Mutating a nanobody against a mannitol-specific phosphotransferase IIA component

The surface covered by the nanobody was a patch of helices and neighboring loops, mixing hydrophobic side chains with polar and charged ones. It belonged to the mannitol-specific phosphotransferase enzyme IIA component from Bacillota, and the sequence used may be one domain of that protein. All structures and outcomes here came from computation, not from an assay.

Target sequence: MAFFRKKKQKEDPKNRILDVKNIRTGCRAADSDEAIMSVGHMLLDAGYIDEGYIQGMLNRDHSLTTYIGNDIAIPHGEYEVKDCVKQTGLAIQIYPEGIPWASGRVRVVIGIAATTDEHVTILQNIAEKLGDMDVVEQVVQGSPEFIHSVMTGDAA

Starting nanobody: QVQLVESGGGLVQPGGSLRLSCAASGFTFPIYIMGWYRQAPGKQRELVARFFLRRIKNYADSVKGRFTISGDNAKNTVYLQMNSLKPEDTAVYYCNAIVDVSPDFPRDYEYWGQGTQVTVSS

Predicted starting complex, target first:
């Protein structure tokens, strides 16, 4: 009974930084600031950041939008709050009705807490996995488990 | 030492095509976003197209279906293919590059080229 859990495959870094419990669907927000605060609180509750990081995420988006296209935003903290990162990790929130954000609409909000070593790899993975708008549509309609599988390279 | 150099502008008839290129040199940090903005006389500079990590593309509504941004992975170069050009596309076109070095580096850096003139006139 006791050891189902077994063995664990060699951990892909993408699996280590995104836990399915940090993926939330059915979210609503009136604007980008509300969404940034909401996803920032998920990072905080997950133990990835200290609270001061959230204001840094707002400041970063205000200085140059974190909307990257394909209905995606990648809010993350500015340099001044780098010491607020406790552990690299992501939180994902899906907004089916969309949020006005800079010059576009966002339905996929990916909050990033990361050190420099991992930041570039995270951005590259987001671009790779969500570069196709058809995939973004599937993600918006998907379960947290499906979204996790897309972002980590596993098929659902 | 850091430079963005645009080329490919010129005079073209309505309905014609041009291909702009922007070559980036001297950058010691990764460039996350490259893009094109334009400014017509008496108007504010506006986004035309931008390219996140050479995979995720944004276009202004006024150019969708007519303009295509692309990149050369072997070089820090982006292109703007402009088809079905209209007189209202007449502007100086500027290349833009953003190096996003957060969280361990000073603030994001935005760089601009000097611009290349595009004139659409019969």
């Amino acid at each position: 009974m006791a050891f189902f859990r077994k063995k664990k495959q060699k951990e892909d870094p993408k699996n280590r930084i995104l836990d399915v419990k940090n993926i939330r669907t059915g979210c609503r927000a009136a604007d980008s600031d509300e969404a940034i605060m909401s996803v920032g609180h998920m990072l905080l509750d997950a133990g990835y950041i200290d609270e001061g990081y959230i204001q840094g995420m707002l400041n970063r988006d205000h200085s140059l939008t974190t909307y990257i296209g394909n209905d995606i935003a990648i809010p993350h903290g500015e340099y001044e709050v780098k010491d607020c990162v406790k552990q690299t990790g992501l939180a994902i929130q899906i907004y089916p009705e969309g949020i006005p954000w800079a010059s576009g609409r966002v339905r996929v909000v990916i909050g990033i807490a990361a050190t420099t070593d991992e930041h570039v790899t995270i951005l590259q993975n987001i671009a790779e996995k969500l570069g196709d708008m058809d995939v973004v549509e599937q993600v918006v309609q998907g379960s947290p488990e499906f979204i996790h599988s897309v972002m980590t390279g596993d098929a659902a | 030492q850091v430079q963005l150099v645009e080329s490919g502008g010129g005079l073209v008839q309505p309905g014609g095509s041009l291909r702009l290129s922007c070559a980036a040199s001297g950058f010691t940090f990764p460039i996350y976003i490259m893009g094109w903005y334009r400014q017509a006389p008496g108007k504010q500079r506006e986004l035309v197209a931008r390219f996140f990590l050479r995979r995720i593309k944004n276009y202004a509504d006024s150019v969708k279906g007519r303009f295509t941004i692309s990149g050369d992975n072997a070089k820090n170069t982006v292109y703007l293919q402009m088809n079905s050009l209209k007189p209202e596309d007449t502007a100086v076109y500027y290349c833009n590059a953003i190096v996003d070095v957060s969280p361990d580096f000073p603030r994001d850096y935005e760089y601009w080229g000097q611009g290349t003139q595009v004139t659409v006139s019969s």

Numbering runs sequentially along each chain and follows no antibody scheme. Mutations were always in the nanobody, and each step was compared with the running best, initially the starting design.

In the starting model, CDR2 residues Phe52, Leu53, Arg55, Ile56 and Asn58 covered the target's Tyr67 to Asn70 loop and the helix bearing Leu123 and Ala127, while Arg50 hydrogen-bonded to the backbone of target Tyr67. Tyr32 in CDR1 also met target Leu123. In CDR3, Ile98, Pro103 and Asp108 met target Leu64, His119 and Arg60, respectively.

Step 1, p.Phe52Tyr + p.Phe105Leu + p.Asp108Tyr, gave a predicted loss. Phe52 had nestled among target Ile68, Ile74, Leu123 and Ala127, but Tyr52 kept only Ile68, perhaps because its hydroxyl suited that nonpolar site poorly. Tyr108 lay against target Arg60 without the former salt bridge, and Arg50 lost its hydrogen bond. CDR3 position 105 grazed target Tyr79 before and after.

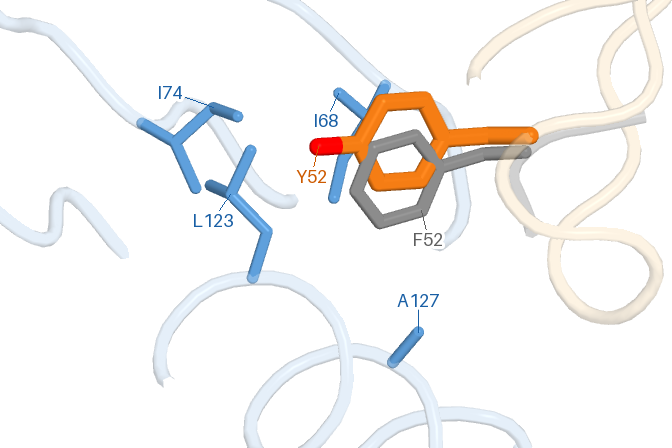
Close-up of p.Phe52Tyr with target Ile68, Ile74, Leu123 and Ala127, the old side chain in gray, the new one in orange and target residues in blue. Each close-up shows one of several predicted models, with close polar atoms joined by dashes; the description keeps to bonds found in a majority of the models.

Step 2, p.Lys57Gly + p.Phe105Tyr + p.Arg107Lys, left the modelled interface about level. In CDR3, Lys107 formed a salt bridge to target Glu80 while Asp108 lost its bridge to target Arg60, possibly an even trade. Tyr105 found no lasting partner, and CDR2 position 57 still only brushed target Asn70. The starting design was retained.

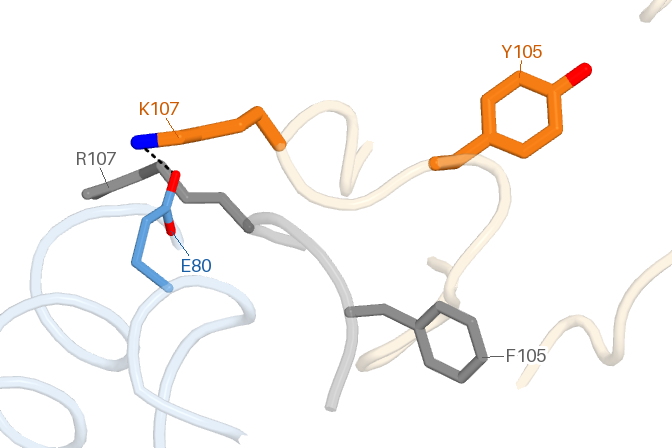
p.Phe105Tyr and p.Arg107Lys with target Glu80, the old binder laid onto the new pose.

With p.Pro103Thr in step 3, the modelled interface improved. Pro103 had rested against target His119, whereas Thr103 only skimmed target Thr116, so its own contacts did not explain the gain. Removing proline's backbone constraint may have let CDR3 settle differently. This became the running best.

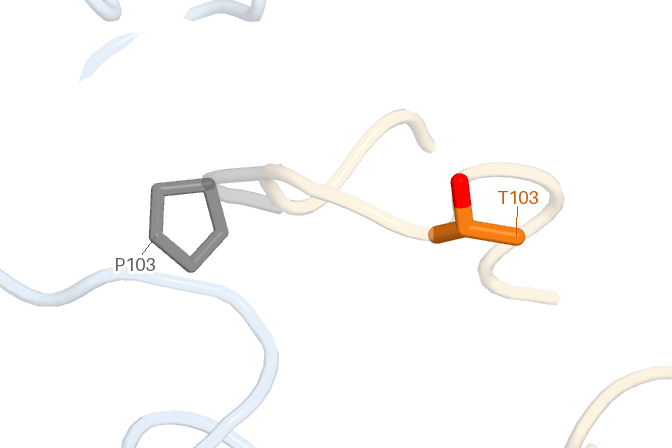
p.Pro103Thr, the old binder laid onto the new pose, with no target residue near enough to draw.

Step 4, p.Arg55Lys + p.Ile56Thr + p.Ser102Tyr, was predicted to impair binding severely. Arg55 had touched target Ala127, Ile56 had bridged target Ile68, Gly69, Asn70 and Gly131, and Ser102 in CDR3 had met target Tyr79. The variant could not be placed reliably, so its contacts were unknown. A smaller, polar residue at 56 was one plausible cause.

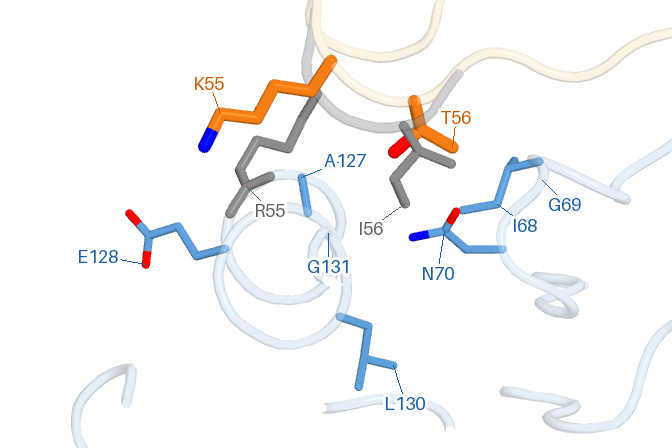
p.Ile56Thr and p.Arg55Lys with target Ile68, Gly69, Asn70, Ala127, Glu128, Leu130 and Gly131.

Step 5 combined p.Phe52His + p.Asn58Ile, and the modelled interface deteriorated sharply. The smaller, more polar His52 ring reached only target Ile68. Ile58 lay along target Tyr67, Ile68 and Gly69 but could not reproduce Asn58's hydrogen bond to Tyr67. Leu53 and Ile56 also lost target Gln124 and Gly131, respectively, suggesting a wider loosening of CDR2.

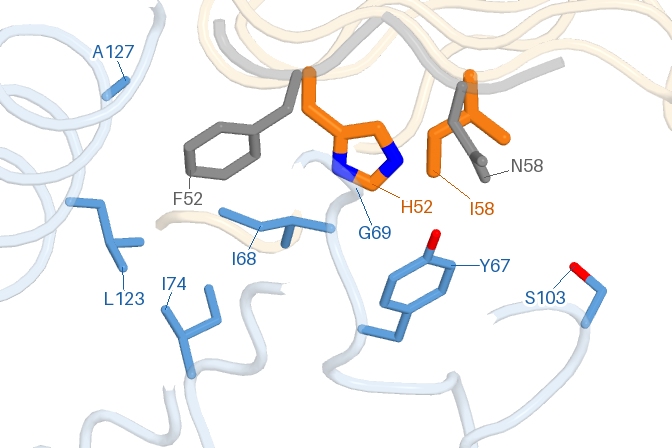
p.Phe52His and p.Asn58Ile with target Tyr67, Ile68, Gly69, Ile74, Ser103, Leu123 and Ala127.

For step 6, p.Ile56Val, the result was a predicted loss. Shorter by one carbon, Val56 left the target's Ile68 to Asn70 loop and only grazed Gly131. Asn58 came away from target Tyr67, and Phe105 from target Tyr79, although Asp100 gained a hydrogen bond to target His119 and Thr103 reached Tyr79. Isoleucine's extra length apparently helped seat CDR2.

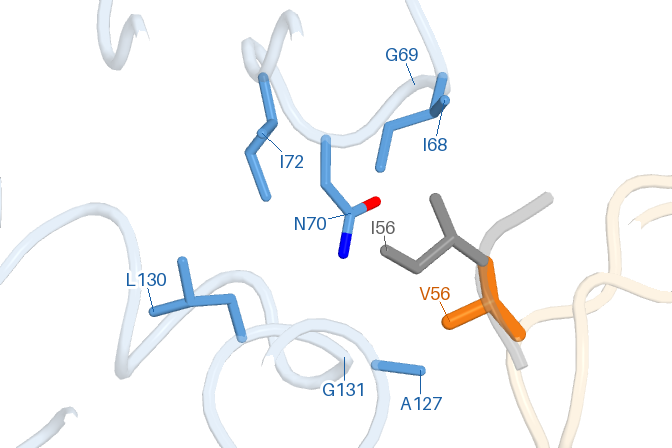
p.Ile56Val with target Ile68, Gly69, Asn70, Ile72, Ala127, Leu130 and Gly131.

Step 7, p.Arg54Leu, made no appreciable difference to the modelled interface. Neither side chain at this CDR2 position engaged the target consistently, which probably explained why the charge was dispensable. The mutation was set aside.

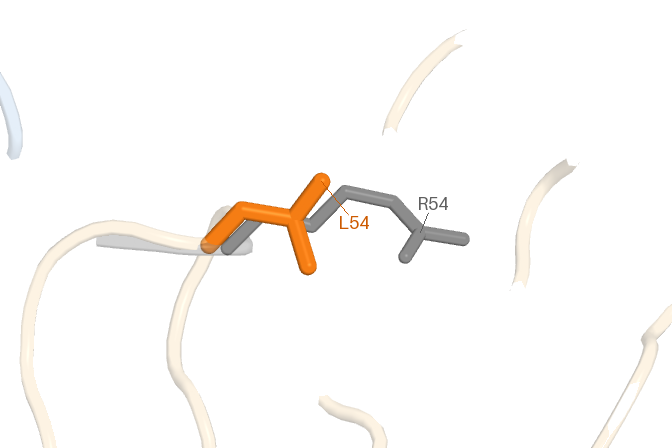
p.Arg54Leu, with no target residue near enough to draw.

Step 8, p.Tyr32Leu + p.Arg107Lys + p.Asp108Thr, was predicted to improve binding. Leu32 kept the contact with target Leu123, and Lys107 that with target Tyr79. Thr108 replaced the salt bridge to target Arg60 with a hydrogen bond and close packing, which its hydroxyl and methyl groups could supply together. Asp100 gained a hydrogen bond to target His119, while Phe52 lost Leu123. No mutation could be credited alone, and all three entered the running best.

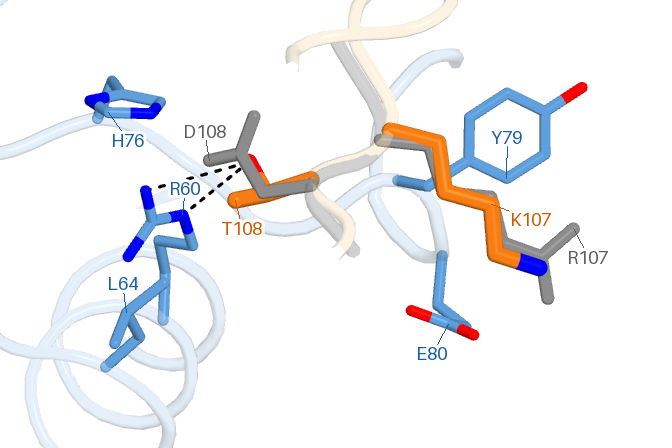
p.Asp108Thr and p.Arg107Lys with target Arg60, Leu64, His76, Tyr79 and Glu80.

A large predicted loss followed p.Leu32Ile + p.Ile56Leu + p.Ile98Phe in step 9. Ile32 and Phe98 still met target Leu123 and Leu64, Leu56 exchanged target Gly69 for Ala127, and Phe52 regained Leu123. However, Thr108 left target Arg60, and Asp104 in CDR3 lost a salt bridge to target Lys82. The bulkier Phe98 may have displaced that loop, though it was not tested alone.

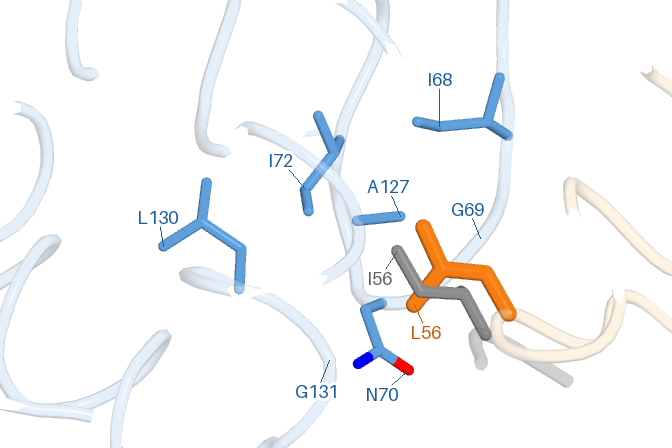
p.Ile56Leu with target Ile68, Gly69, Asn70, Ile72, Ala127, Leu130 and Gly131.

In step 10, p.Leu53Thr + p.Glu110Trp, the modelled interface deteriorated greatly. Leu53 had covered target Leu123, Gln124 and Ala127, which the shorter Thr53 scarcely reached. Trp110 in CDR3 pressed on target Leu64, previously just brushed. The nanobody shifted, bringing its Pro30 to target Val120 while Ile56 lost target Gly131 and Asn58 lost packing with target Tyr67 and Gly69. Either lost bulk at 53 or added bulk at 110 could have moved it.

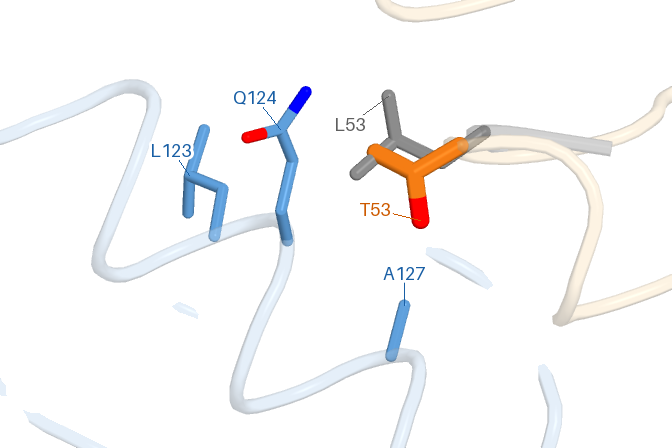
p.Leu53Thr with target Leu123, Gln124 and Ala127.

Step 11, p.Leu53Trp + p.Ile56Val + p.Phe105Trp, brought a heavy predicted loss, and no trustworthy placement emerged. In the running best, Phe105 sat among target Tyr53, Gly77, Tyr79, Lys82 and Ala114. Tryptophan may have been too large there or against the helix under Leu53, and Val56 had already been unfavorable alone.

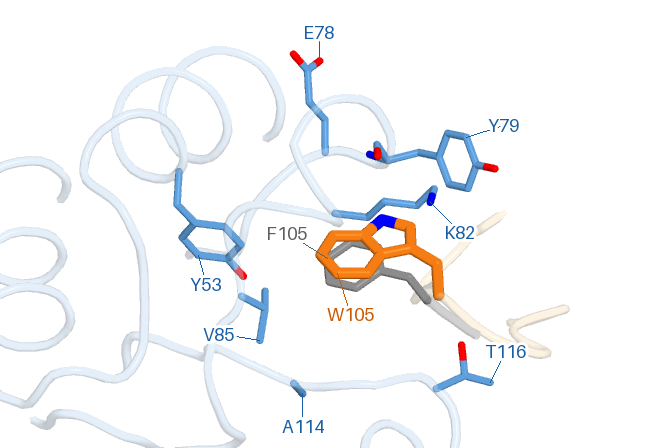
p.Phe105Trp with target Tyr53, Glu78, Tyr79, Lys82, Val85, Ala114 and Thr116.

Step 12, p.Phe52Thr + p.Thr108Asp, was predicted to impair binding markedly. Thr52 kept target Ile68 but fell short of Ile74 and Ala127. Asp108 made no stable contact, so restoring the charge did not restore the bridge to target Arg60. The nanobody moved, separating Leu32, Ile56 and Asp104 from target Leu123, Gly131 and Lys82, respectively.

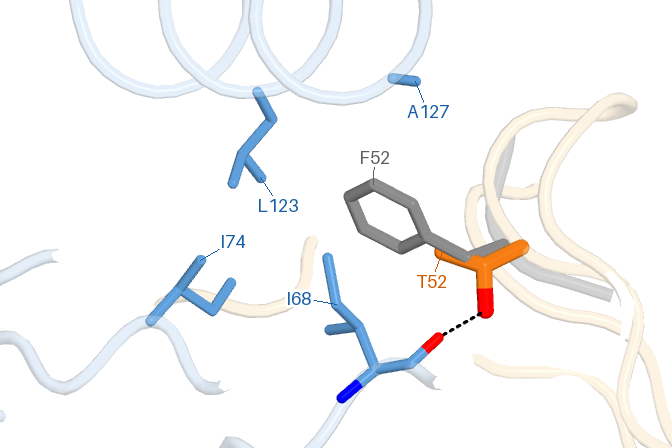
p.Phe52Thr with target Ile68, Ile74, Leu123 and Ala127.

After p.Ile56Phe + p.Asp100Ser + p.Pro106Leu in step 13, the modelled interface was much poorer. Phe56 gave up target Gly69 but newly reached Ile72, Ile126, Ala127 and Leu130, and Leu106 in CDR3 added target Tyr79 to His119. Ser100 lost the hydrogen bond to His119. The binder shifted, and Phe52, Leu53 and Asn58 each shed contacts, so the larger side chains seemed to gain ground at their neighbors' expense.

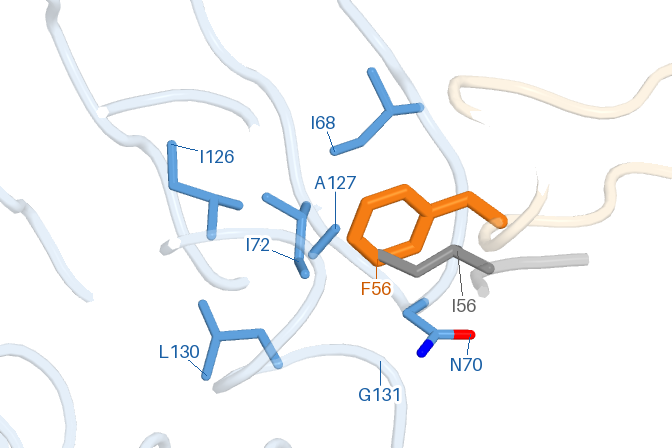
p.Ile56Phe with target Ile68, Asn70, Ile72, Ile126, Ala127, Leu130 and Gly131.

Step 14, p.Leu32Val + p.Phe52Leu, produced a steep predicted loss, with the binder's position left uncertain. Both mutations shrank hydrophobic side chains, one facing target Leu123 and the other target Ile68, Ile74 and Ala127. Together they may have left too little to fill this region.

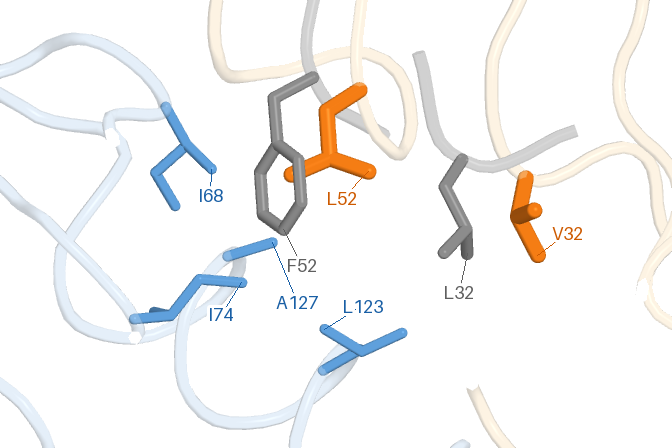
p.Phe52Leu and p.Leu32Val with target Ile68, Ile74, Leu123 and Ala127.

With p.Leu32Val + p.Lys107Trp in step 15, the modelled interface deteriorated. Val32 hardly reached target Leu123, though Phe52 regained it. Trp107 left target Tyr79 for Ile74, His76, His119 and Leu123. Meanwhile Asp104 lost its bridge to target Lys82, and Phe105 lost Tyr79 and Lys82, suggesting that accommodating the large ring disturbed the CDR3 tip.

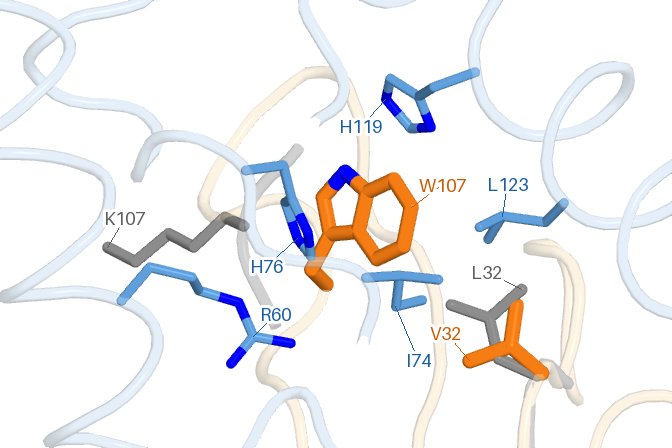
p.Lys107Trp and p.Leu32Val with target Arg60, Ile74, His76, His119 and Leu123, the old binder laid onto the new pose.

Step 16, p.Phe52Leu + p.Thr108Asp, was predicted to weaken binding greatly. Leu52 held only target Ile68, and Asp108 again failed to engage target Arg60. In the displaced binder, Pro106 reached target Tyr79, but Phe105 lost it, Asp104 lost its salt bridge and Ile56 left target Gly131. Hydrophobicity alone seemed insufficient at 52, although Asp108 confounded that reading.

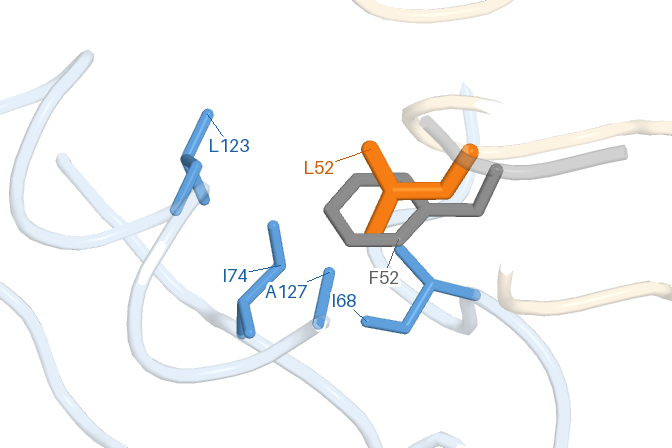
p.Phe52Leu with target Ile68, Ile74, Leu123 and Ala127.

For p.Ile56Asn in step 17, the predicted loss was large, and the variant had no dependable binding position. Isoleucine had filled the space between the target's Ile68 to Asn70 loop and Gly131. A polar amide, costly to bury without hydrogen-bond partners, was probably a poor substitute.

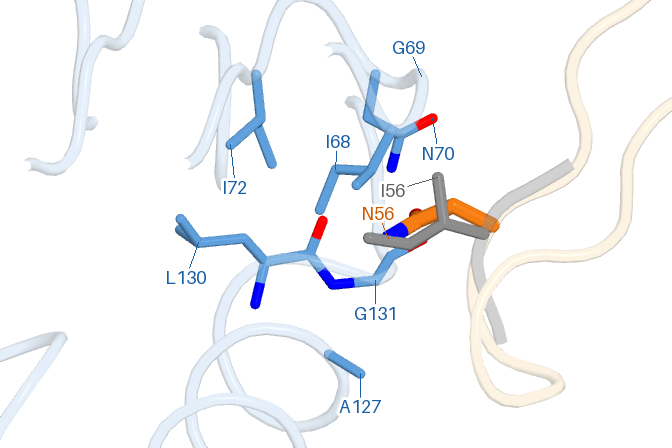
p.Ile56Asn with target Ile68, Gly69, Asn70, Ile72, Ala127, Leu130 and Gly131, the variant laid onto the earlier design's pose.

Step 18, p.Arg54Leu + p.Ile98Val, gave a predicted gain. Leu54 stayed clear of the target, while Val98 kept the contact with target Leu64 and Glu110 now settled against that leucine too. The smaller valine may have made room for it. The neutral result in step 7 pointed toward Val98 as the cause, but came from an earlier background. Both mutations were kept.

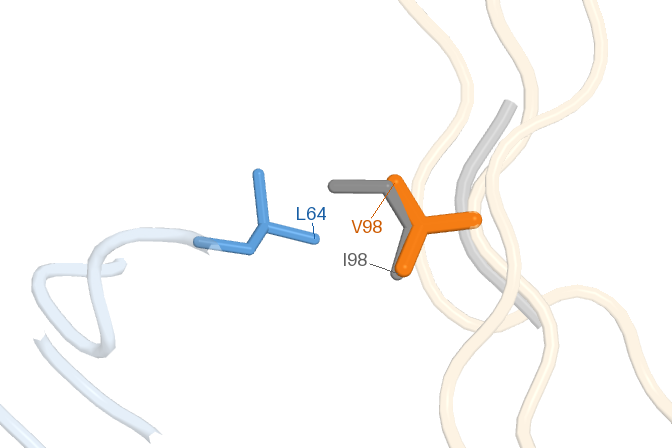
p.Ile98Val with target Leu64.

That design was the best overall, carrying p.Tyr32Leu + p.Arg54Leu + p.Ile98Val + p.Pro103Thr + p.Arg107Lys + p.Asp108Thr. Its interface was confidently modelled and was predicted to be far better than the starting one.

Final nanobody: QVQLVESGGGLVQPGGSLRLSCAASGFTFPILIMGWYRQAPGKQRELVARFFLLRIKNYADSVKGRFTISGDNAKNTVYLQMNSLKPEDTAVYYCNAVVDVSTDFPKTYEYWGQGTQVTVSS

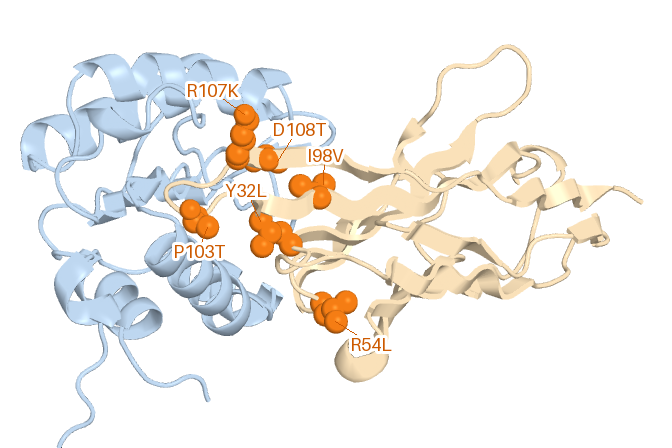
The whole final complex, with the target in pale blue, the binder in pale orange and side chains differing from the start as orange spheres.

Against this target, the predictions favored a closely fitted hydrophobic CDR2: Phe52 among target Ile68, Ile74, Leu123 and Ala127, Leu53 along the helix, and Ile56 between the loop and Gly131. Arg50 and Asn58 added hydrogen bonds to target Tyr67, and Leu32 covered target Leu123. The evidence was clearest at 56, where a shorter or polar residue alone gave a predicted loss. Every replacement at 52 or 53 also accompanied a loss, but always alongside other mutations.

In CDR3, the predictions favored threonine over proline at 103, and combinations with a small hydrophobic Val98 at target Leu64 and a hydrogen-bonding Thr108 at target Arg60. The final model placed acidic Asp100 and Asp104 at target His119 and Lys82, Phe105 in a pocket including target Tyr79, Val85 and Ala114, Pro106 against target Thr116 and His119, and Lys107 beside Tyr79. The changes to avoid, by these predictions, were shrinking or adding polarity to the CDR2 hydrophobic core, and introducing bulky aromatics whose new contacts came with the loss of established ones.